# Designing a minibinder against an Ottowia single-stranded DNA-binding protein

A tryptophan on a β-strand was the landmark of this site on the single-stranded DNA-binding protein from Ottowia. Around it, the sheet presented many arginines, a few glutamates and an exposed phenylalanine.

Target sequence: MASTNMAVLTGYLGTDPEKRYFPDGTPQTTFRMGTTERWKDKNTGEPKSHTEWHNIVTQKGTAEFAATYLKKGDSVQVIGKLRTRKWTDRNGVDRYTTEIRSSDVQSLERKPADKAAPTTPPPQEEAPPEVSPDTRGFADMDDDLPF

Starting binder, a 75-residue helical miniprotein: DDDEEYDRAFDAAWEAAQAYYQSGDEEALERALRRAGRLNLGEVAYDALWIFGNEAGDPELMRAFERRFERFYRR

Predicted starting complex, target first:
Amino acid sequence: MASTNMAVLTGYLGTDPEKRYFPDGTPQTTFRMGTTERWKDKNTGEPKSHTEWHNIVTQKGTAEFAATYLKKGDSVQVIGKLRTRKWTDRNGVDRYTTEIRSSDVQSLERKPADKAAPTTPPPQEEAPPEVSPDTRGFADMDDDLPF
Amino acid sequence: DDDEEYDRAFDAAWEAAQAYYQSGDEEALERALRRAGRLNLGEVAYDALWIFGNEAGDPELMRAFERRFERFYRR
Repeated sequence: MASTNMAVLTGYLGTDPEKRYFPDGTPQTTFRMGTTERWKDKNTGEPKSHTEWHNIVTQKGTAEFAATYLKKGDSVQVIGKLRTRKWTDRNGVDRYTTEIRSSDVQSLERKPADKAAPTTPPPQEEAPPEVSPDTRGFADMDDDLPF
Repeated sequence: DDDEEYDRAFDAAWEAAQAYYQSGDEEALERALRRAGRLNLGEVAYDALWIFGNEAGDPELMRAFERRFERFYRR
């Protein structure tokens, strides 16, 4: 009997990866990524959004990559298998947590040159996962942001 | 095969995390970490503890997991 268990997720890291190195140098890296849907309320026209958060488990080479190159706000694609596990909170409520055991993790950020040296401009991260916030930051800073 | 050992190590750490979370069962946690280390799957056990602690939203639990893991792994 054949089955397929595969998730393909494209989204953004919500926090820096949790990084840990074993004494032999082996990296241990886990992160959460968000995938966001956006739409308009049919009745009011107001923008609406929903973000799903996913627990990403990495292995060996993928863990090394994530530990070295990924940071909060980076755009990322993950391919992996879903696994759901049950736990019970202190109020006796059963909860279910799903993780993605990744087989592939790929940064979708700009070329490494954007991160090759500390000489890069102050980091607005032009390809960030965020919707452009130009409506607020610029207006508040007075017209001509220097530079 | 490799998937099966991975899942067993992850599951064992997950169950130990729950036992510690509910009742402070330190021995279960140490057993799961020791087993994972013998299988060369310590990173898998840490993944399970990290995910559990983050989902439970308990920073003191996270610190307890890390202290136990460091103690065991340094062997």

All structures and binding effects here were computed, and none was measured. Each mutant was built from, and compared with, the best design so far, called the incumbent.

## The sheet and its edges

The first mutant combined D11I, I51E and E70Y. Binder Asp11 and Glu70 had formed salt bridges with target Arg85 and Arg20, and binder Ile51 had rested on target Asn55. The variant showed far poorer predicted binding and no reliable pose. Removing salt bridges while adding charge at a packing position may have been too costly.

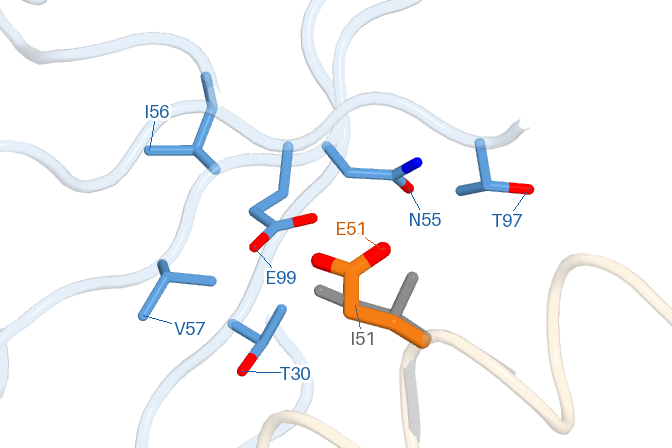
I51E overlaid on the earlier pose near target Asn55, Val57 and Glu99, with the old side chain gray, the new one orange and target residues blue. Here and below, any dashes link polar atoms that lie close in one sampled model; some don't hold up in repeat predictions, and the text doesn't count them.

Next came Q22L and E43P. Binder Gln22 had hydrogen-bonded to the target backbone at Thr88 and Asp89, while binder Glu43 lay against target Phe22 and Gln28. The predicted binding call was a gain, and this became the incumbent. In a shifted pose, the leucine met target Arg90 and the proline kept the glutamate's partners. Proline often suits the start of a helix and offers an aromatic neighbor a nonpolar surface, although either substitution could have been responsible.

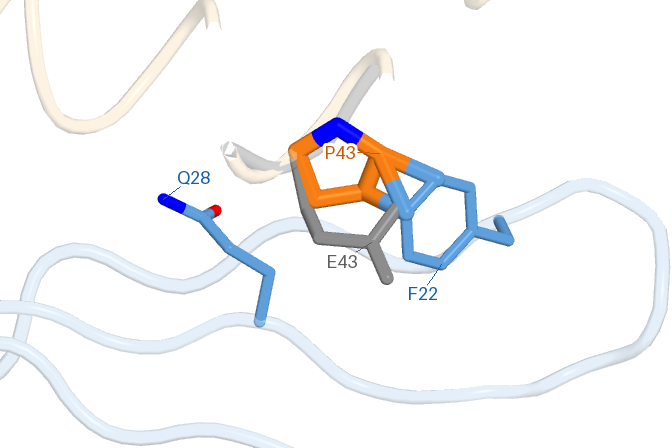
E43P beside target Phe22 and Gln28, with the old binder overlaid on the new pose.

Y46F and E55L each removed a polar group. Binder Tyr46 had hydrogen-bonded to target Glu18 and Arg20, and binder Glu55 had paired with target Arg32 and hydrogen-bonded to Thr97. The prediction marked this as probably a much worse binder. No dependable pose emerged, perhaps because neither replacement side chain could satisfy those polar partners.

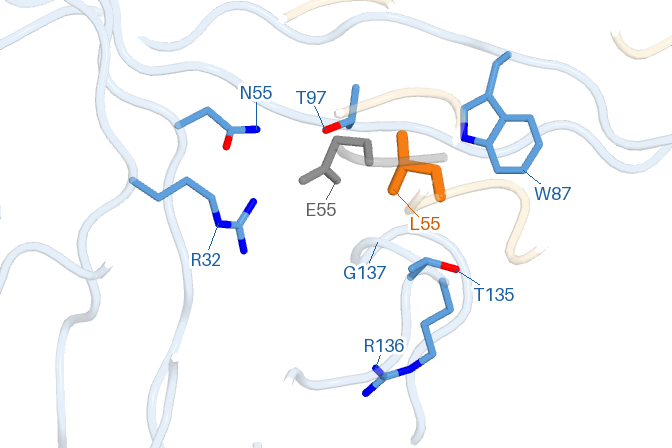
E55L among target Arg32, Asn55, Trp87 and Thr97.

Another mutant carried D2E, D7P and N40A. Binder Asp7 had formed a salt bridge with target Arg83, whereas binder Asp2 and Asn40 only grazed the target. Its computed effect on binding was strongly unfavorable, leaving the pose uncertain. Proline was the likeliest cause, since it removed a charge and could disrupt helix 1.

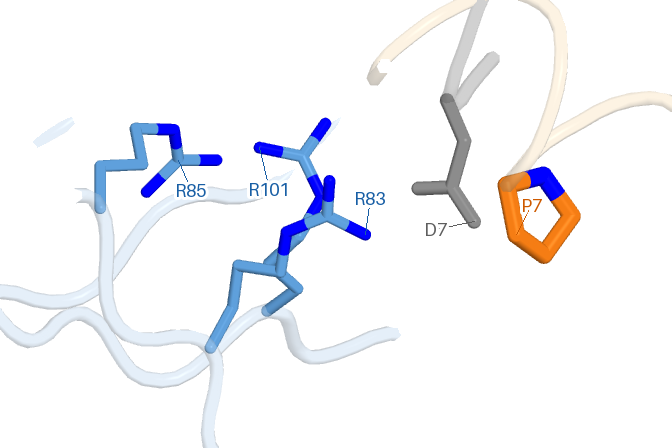
D7P near target Arg83, Arg85 and Arg101.

Q18N, E70D and R74Y followed. Binder Gln18 had touched target Trp87 and hydrogen-bonded to the Thr88 backbone; binder Glu70 and Arg74 had no stable partners in the incumbent. The variant showed better predicted binding and took its place. The asparagine preserved the glutamine's contacts, the aspartate paired with target Arg20, and the tyrosine lay against target Phe22 and Pro23 while bonding to the target's Tyr21 backbone. This extra anchoring of helix 4 plausibly helped.

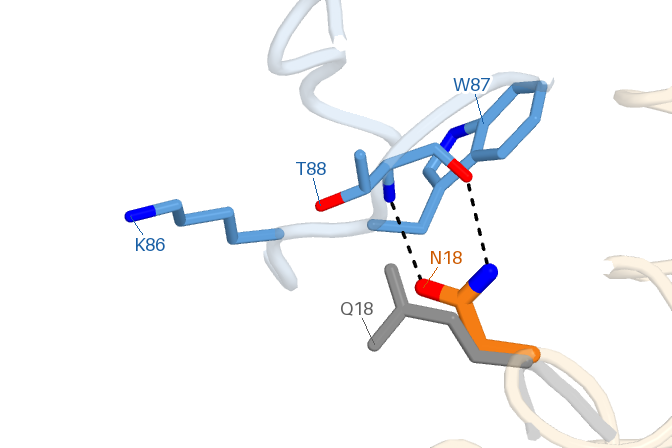
Q18N beside target Lys86, Trp87 and Thr88.

## Helices 3 and 4 and their neighbors

V44P, I51T and D70F were tested together. Binder Val44 had lacked a steady partner, Ile51 had contacted target Asn55, and Asp70 had paired with target Arg20. The modelled binding call was a loss. The threonine only brushed target Glu99 and Arg101, and the other replacements made no lasting contact. Reduced packing and lost salt bridges, including those of binder Asp3 as the pose moved, may explain it.

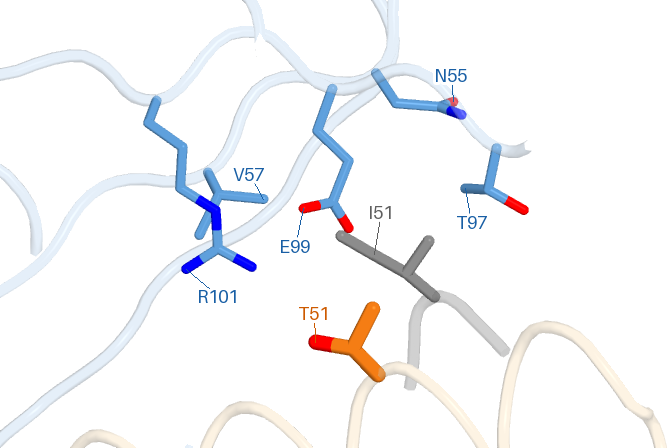
I51T near target Asn55, Val57, Glu99 and Arg101.

The next mutant carried N18A, R63P and Y74E. Binder Asn18 had engaged target Trp87 and Thr88, and binder Tyr74 target Tyr21, Phe22 and Pro23; binder Arg63 had no regular partner. By prediction, this was probably a worse binder. None of the replacements held a contact, suggesting that both edges of the interface had loosened, though proline might also have strained helix 4.

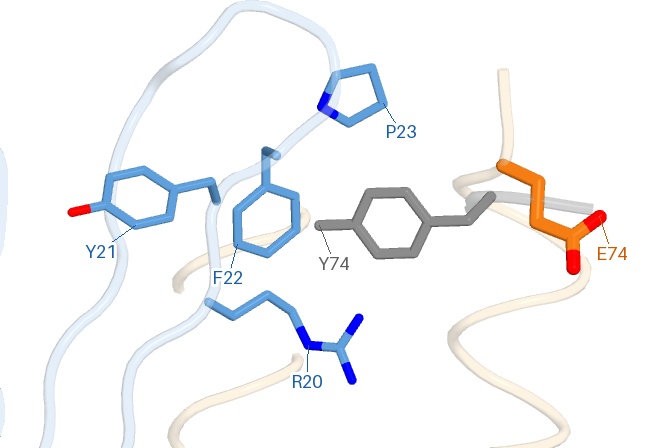
Y74E beside target Arg20, Tyr21, Phe22 and Pro23.

D2E, D3E, D47N and E66L all replaced acidic binder residues. Asp2 had no stable contact, Asp3 had paired with target Lys81 and Arg101, and Asp47 had engaged target Gln28 and Val57. Binder Glu66 had paired with target Arg20 but sat close to target Glu18. The computed call was favorable, making this the incumbent. Binder Glu3 kept Lys81, Asn47 kept Val57, and Glu2 and Leu66 had no steady partners. Relief of repulsion from target Glu18 may have contributed, as may a new hydrogen bond from binder Tyr6 to target Glu99.

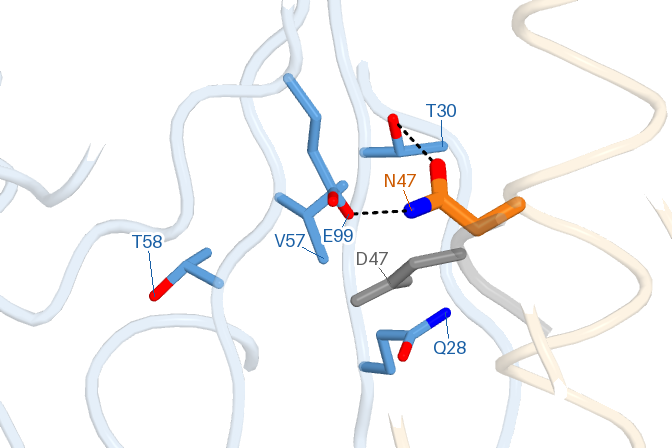
D47N near target Gln28, Thr30 and Val57.

## The arginine-rich strands

N18H and N54K replaced binder asparagines, the first touching target Trp87 and Thr88, the second target Arg32. The variant showed much poorer predicted binding. Both replacements retained those contacts, so the local contacts did not explain the drop. Lysine may have been repelled by Arg32, and the shifted pose separated binder Tyr6 from target Glu99.

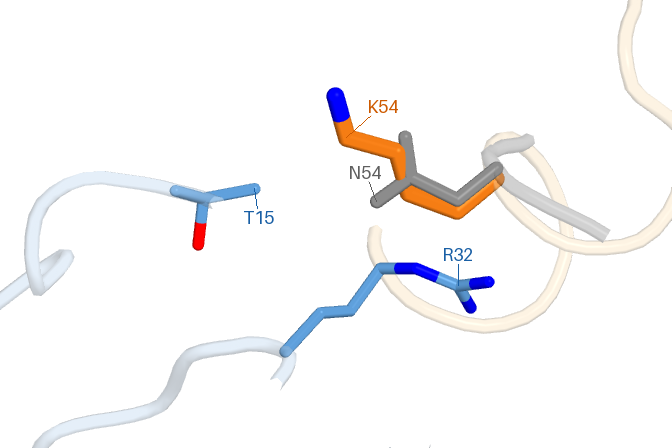
N54K beside target Thr15 and Arg32.

F10K and F52N each removed a binder ring, one from target Arg85 and Glu99, the other from target Trp87. The predicted binding call was a large loss, with no credible pose. Flat rings cover arginine and tryptophan well, and these polar replacements probably could not.

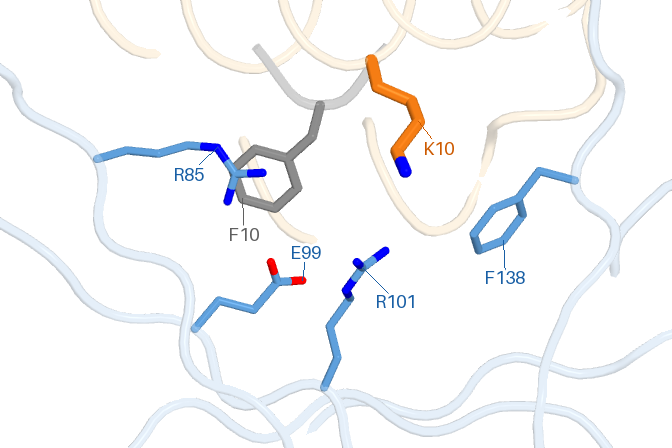
F10K overlaid on the earlier pose near target Arg85, Glu99 and Arg101.

E3P, E5S and Y6E altered the start of helix 1. Binder Glu3 had paired with target Lys81, Glu5 had no persistent contact, and Tyr6 had bonded to target Glu99 while lying against it and Arg101. The model rated this as probably a far worse binder. None of the replacements engaged the target steadily. Losing the ring and bringing an acid near Glu99 offered a plausible explanation.

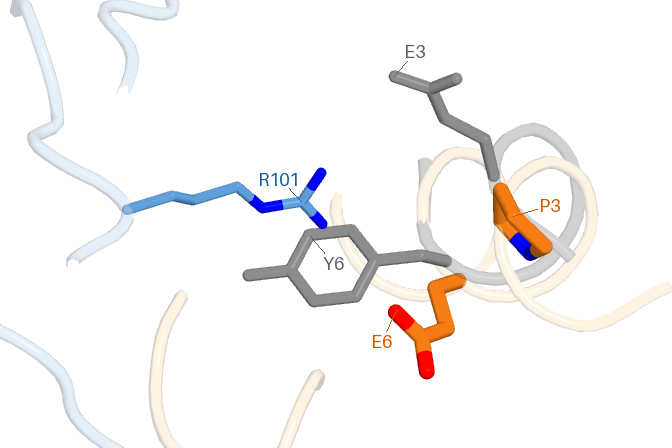
Y6E and E3P near target Arg101, with the old binder overlaid on the new pose.

R31K, L41Y and E55D came next. Binder Arg31 had no steady partner, Leu41 had skimmed target Phe22, and Glu55 had engaged target Arg32 and Thr97. The computed effect on binding was about neutral, and the incumbent stayed. The lysine and tyrosine added no contacts, while the aspartate kept the glutamate's and also bonded to target Asn55. A shorter acid apparently sufficed.

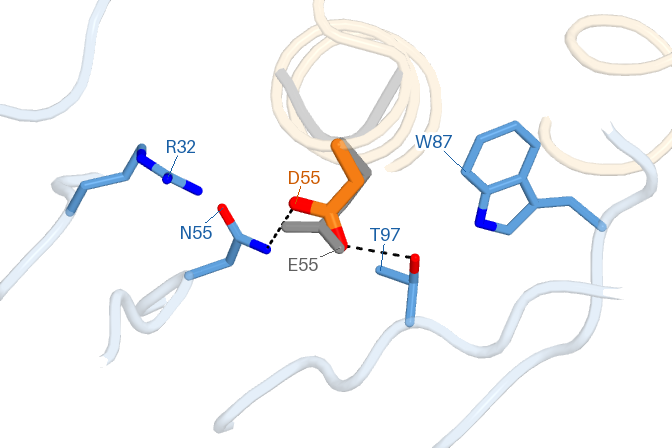
E55D among target Arg32, Asn55, Trp87 and Thr97, with the old binder overlaid on the new pose.

R8Y was paired with I51K. Binder Arg8 had no lasting contact, while Ile51 now lay against target Asn55 and Glu99. The variant showed far poorer predicted binding and no trustworthy pose. Every mutant replacing Ile51 had fared worse, suggesting a preference for nonpolar packing there, although none changed it alone.

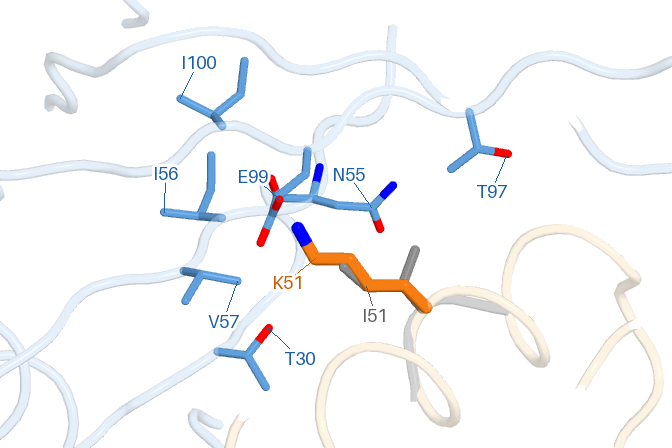
I51K overlaid on the earlier pose near target Asn55, Val57 and Glu99.

## Around target Trp87 and Arg32

L22F, R31Q, Y46H and D58H formed one mutant. Binder Leu22 had touched target Thr88 and Arg90, Tyr46 had engaged target Glu18 and Arg20, and Asp58 had paired with target Arg90; binder Arg31 had no regular contact. The modelled binding call was a large loss, and the pose was unresolved. Disturbing both sides of the interface together may have been responsible.

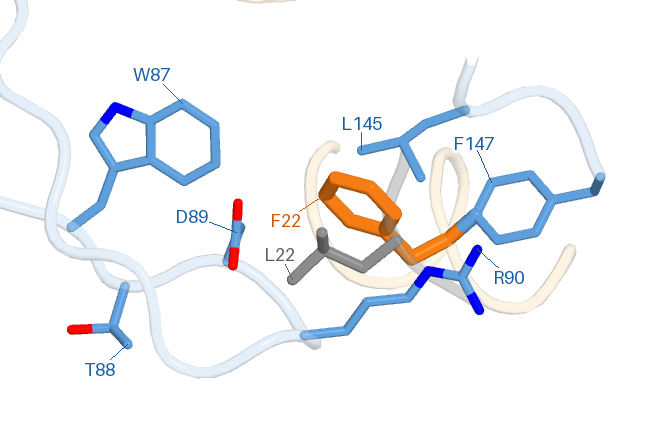
L22F near target Trp87, Thr88, Asp89 and Arg90.

E3Y and E55S removed the binder's salt bridges to target Lys81 and Arg32, respectively. The prediction was a probably neutral change, so the incumbent remained. The tyrosine bonded to Lys81 and covered target Arg101, while the serine kept the hydrogen bond to target Thr97 and touched Trp87. Those salt bridges therefore seemed replaceable by other contacts.

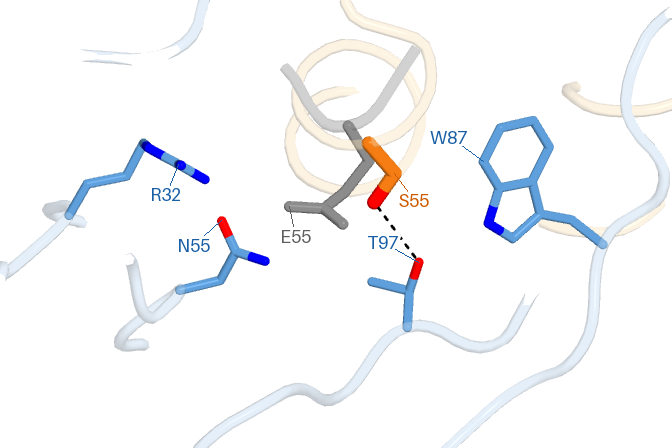
E55S among target Arg32, Asn55, Trp87 and Thr97.

F52Y and E55Q changed binder Phe52, which had rested on target Trp87, and Glu55, the partner of target Arg32 and Thr97. The computed call was strongly unfavorable, with no convincing pose. Because serine had been tolerated at binder position 55, lost charge alone seemed insufficient. The added hydroxyl or the amide may have fitted poorly.

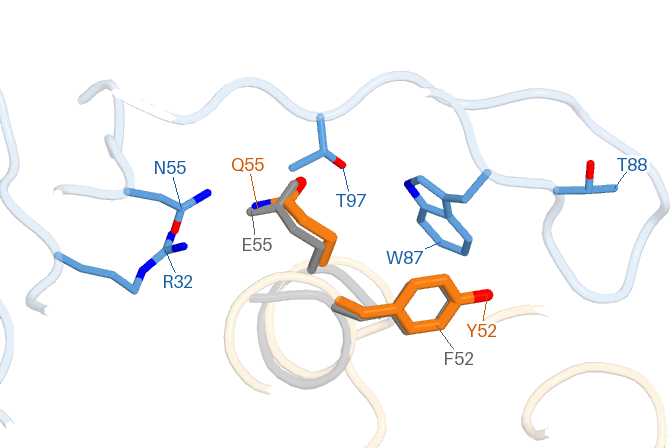
E55Q and F52Y near target Arg32, Trp87 and Thr97.

R8H accompanied W50L. Binder Arg8 had no stable partner, whereas Trp50 had spread across target Glu18, Thr30, Phe31 and Arg32. The variant showed much poorer predicted binding. The histidine made no steady contact and the leucine scarcely reached Glu18 and Thr30, probably being too small to replace the indole.

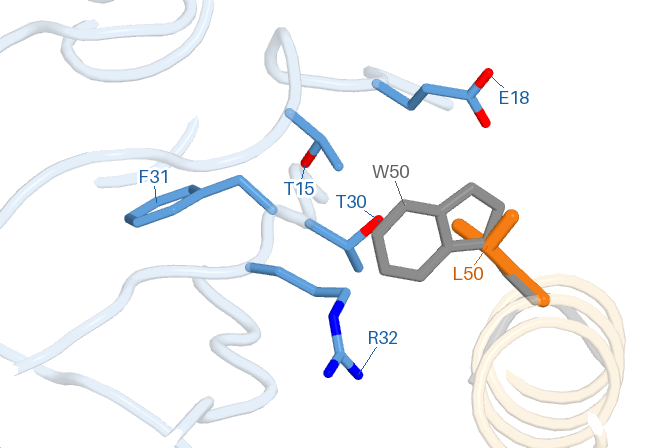
W50L near target Glu18, Thr30, Phe31 and Arg32.

## The whole interface

The best design carried D2E, D3E, Q18N, Q22L, E43P, D47N, E66L, E70D and R74Y. It had a confidently modelled interface and far better predicted binding than the start.

Final binder: DEEEEYDRAFDAAWEAANAYYLSGDEEALERALRRAGRLNLGPVAYNALWIFGNEAGDPELMRAFLRRFDRFYYR

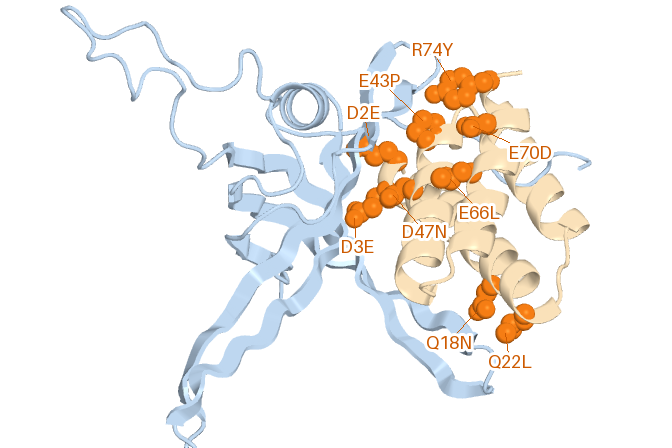
The final complex, with the target pale blue, the binder pale orange and side chains differing from the start as orange spheres.

Although substitutions were always tested in groups, the predictions favored broad rings over the sheet: binder Tyr6 and Phe10 around target Glu99, Trp50 across target Glu18 and Arg32, and Phe52 against target Trp87. Binder Trp14 and Tyr21, never varied, also covered Trp87. Binder Asp7, Asp11 and Asp58 complemented target Arg83, Arg85 and Arg90.

Elsewhere on the binder, the predictions favored nonpolar Leu22, Pro43 and Ile51, and hydrogen-bonding Asn18, Tyr46 and Tyr74. Position 55 accepted an acid or serine that reached target Thr97. They argued against shrinking the interface rings, charging binder position 51, placing lysine beside target Arg32 or putting proline within helix 1.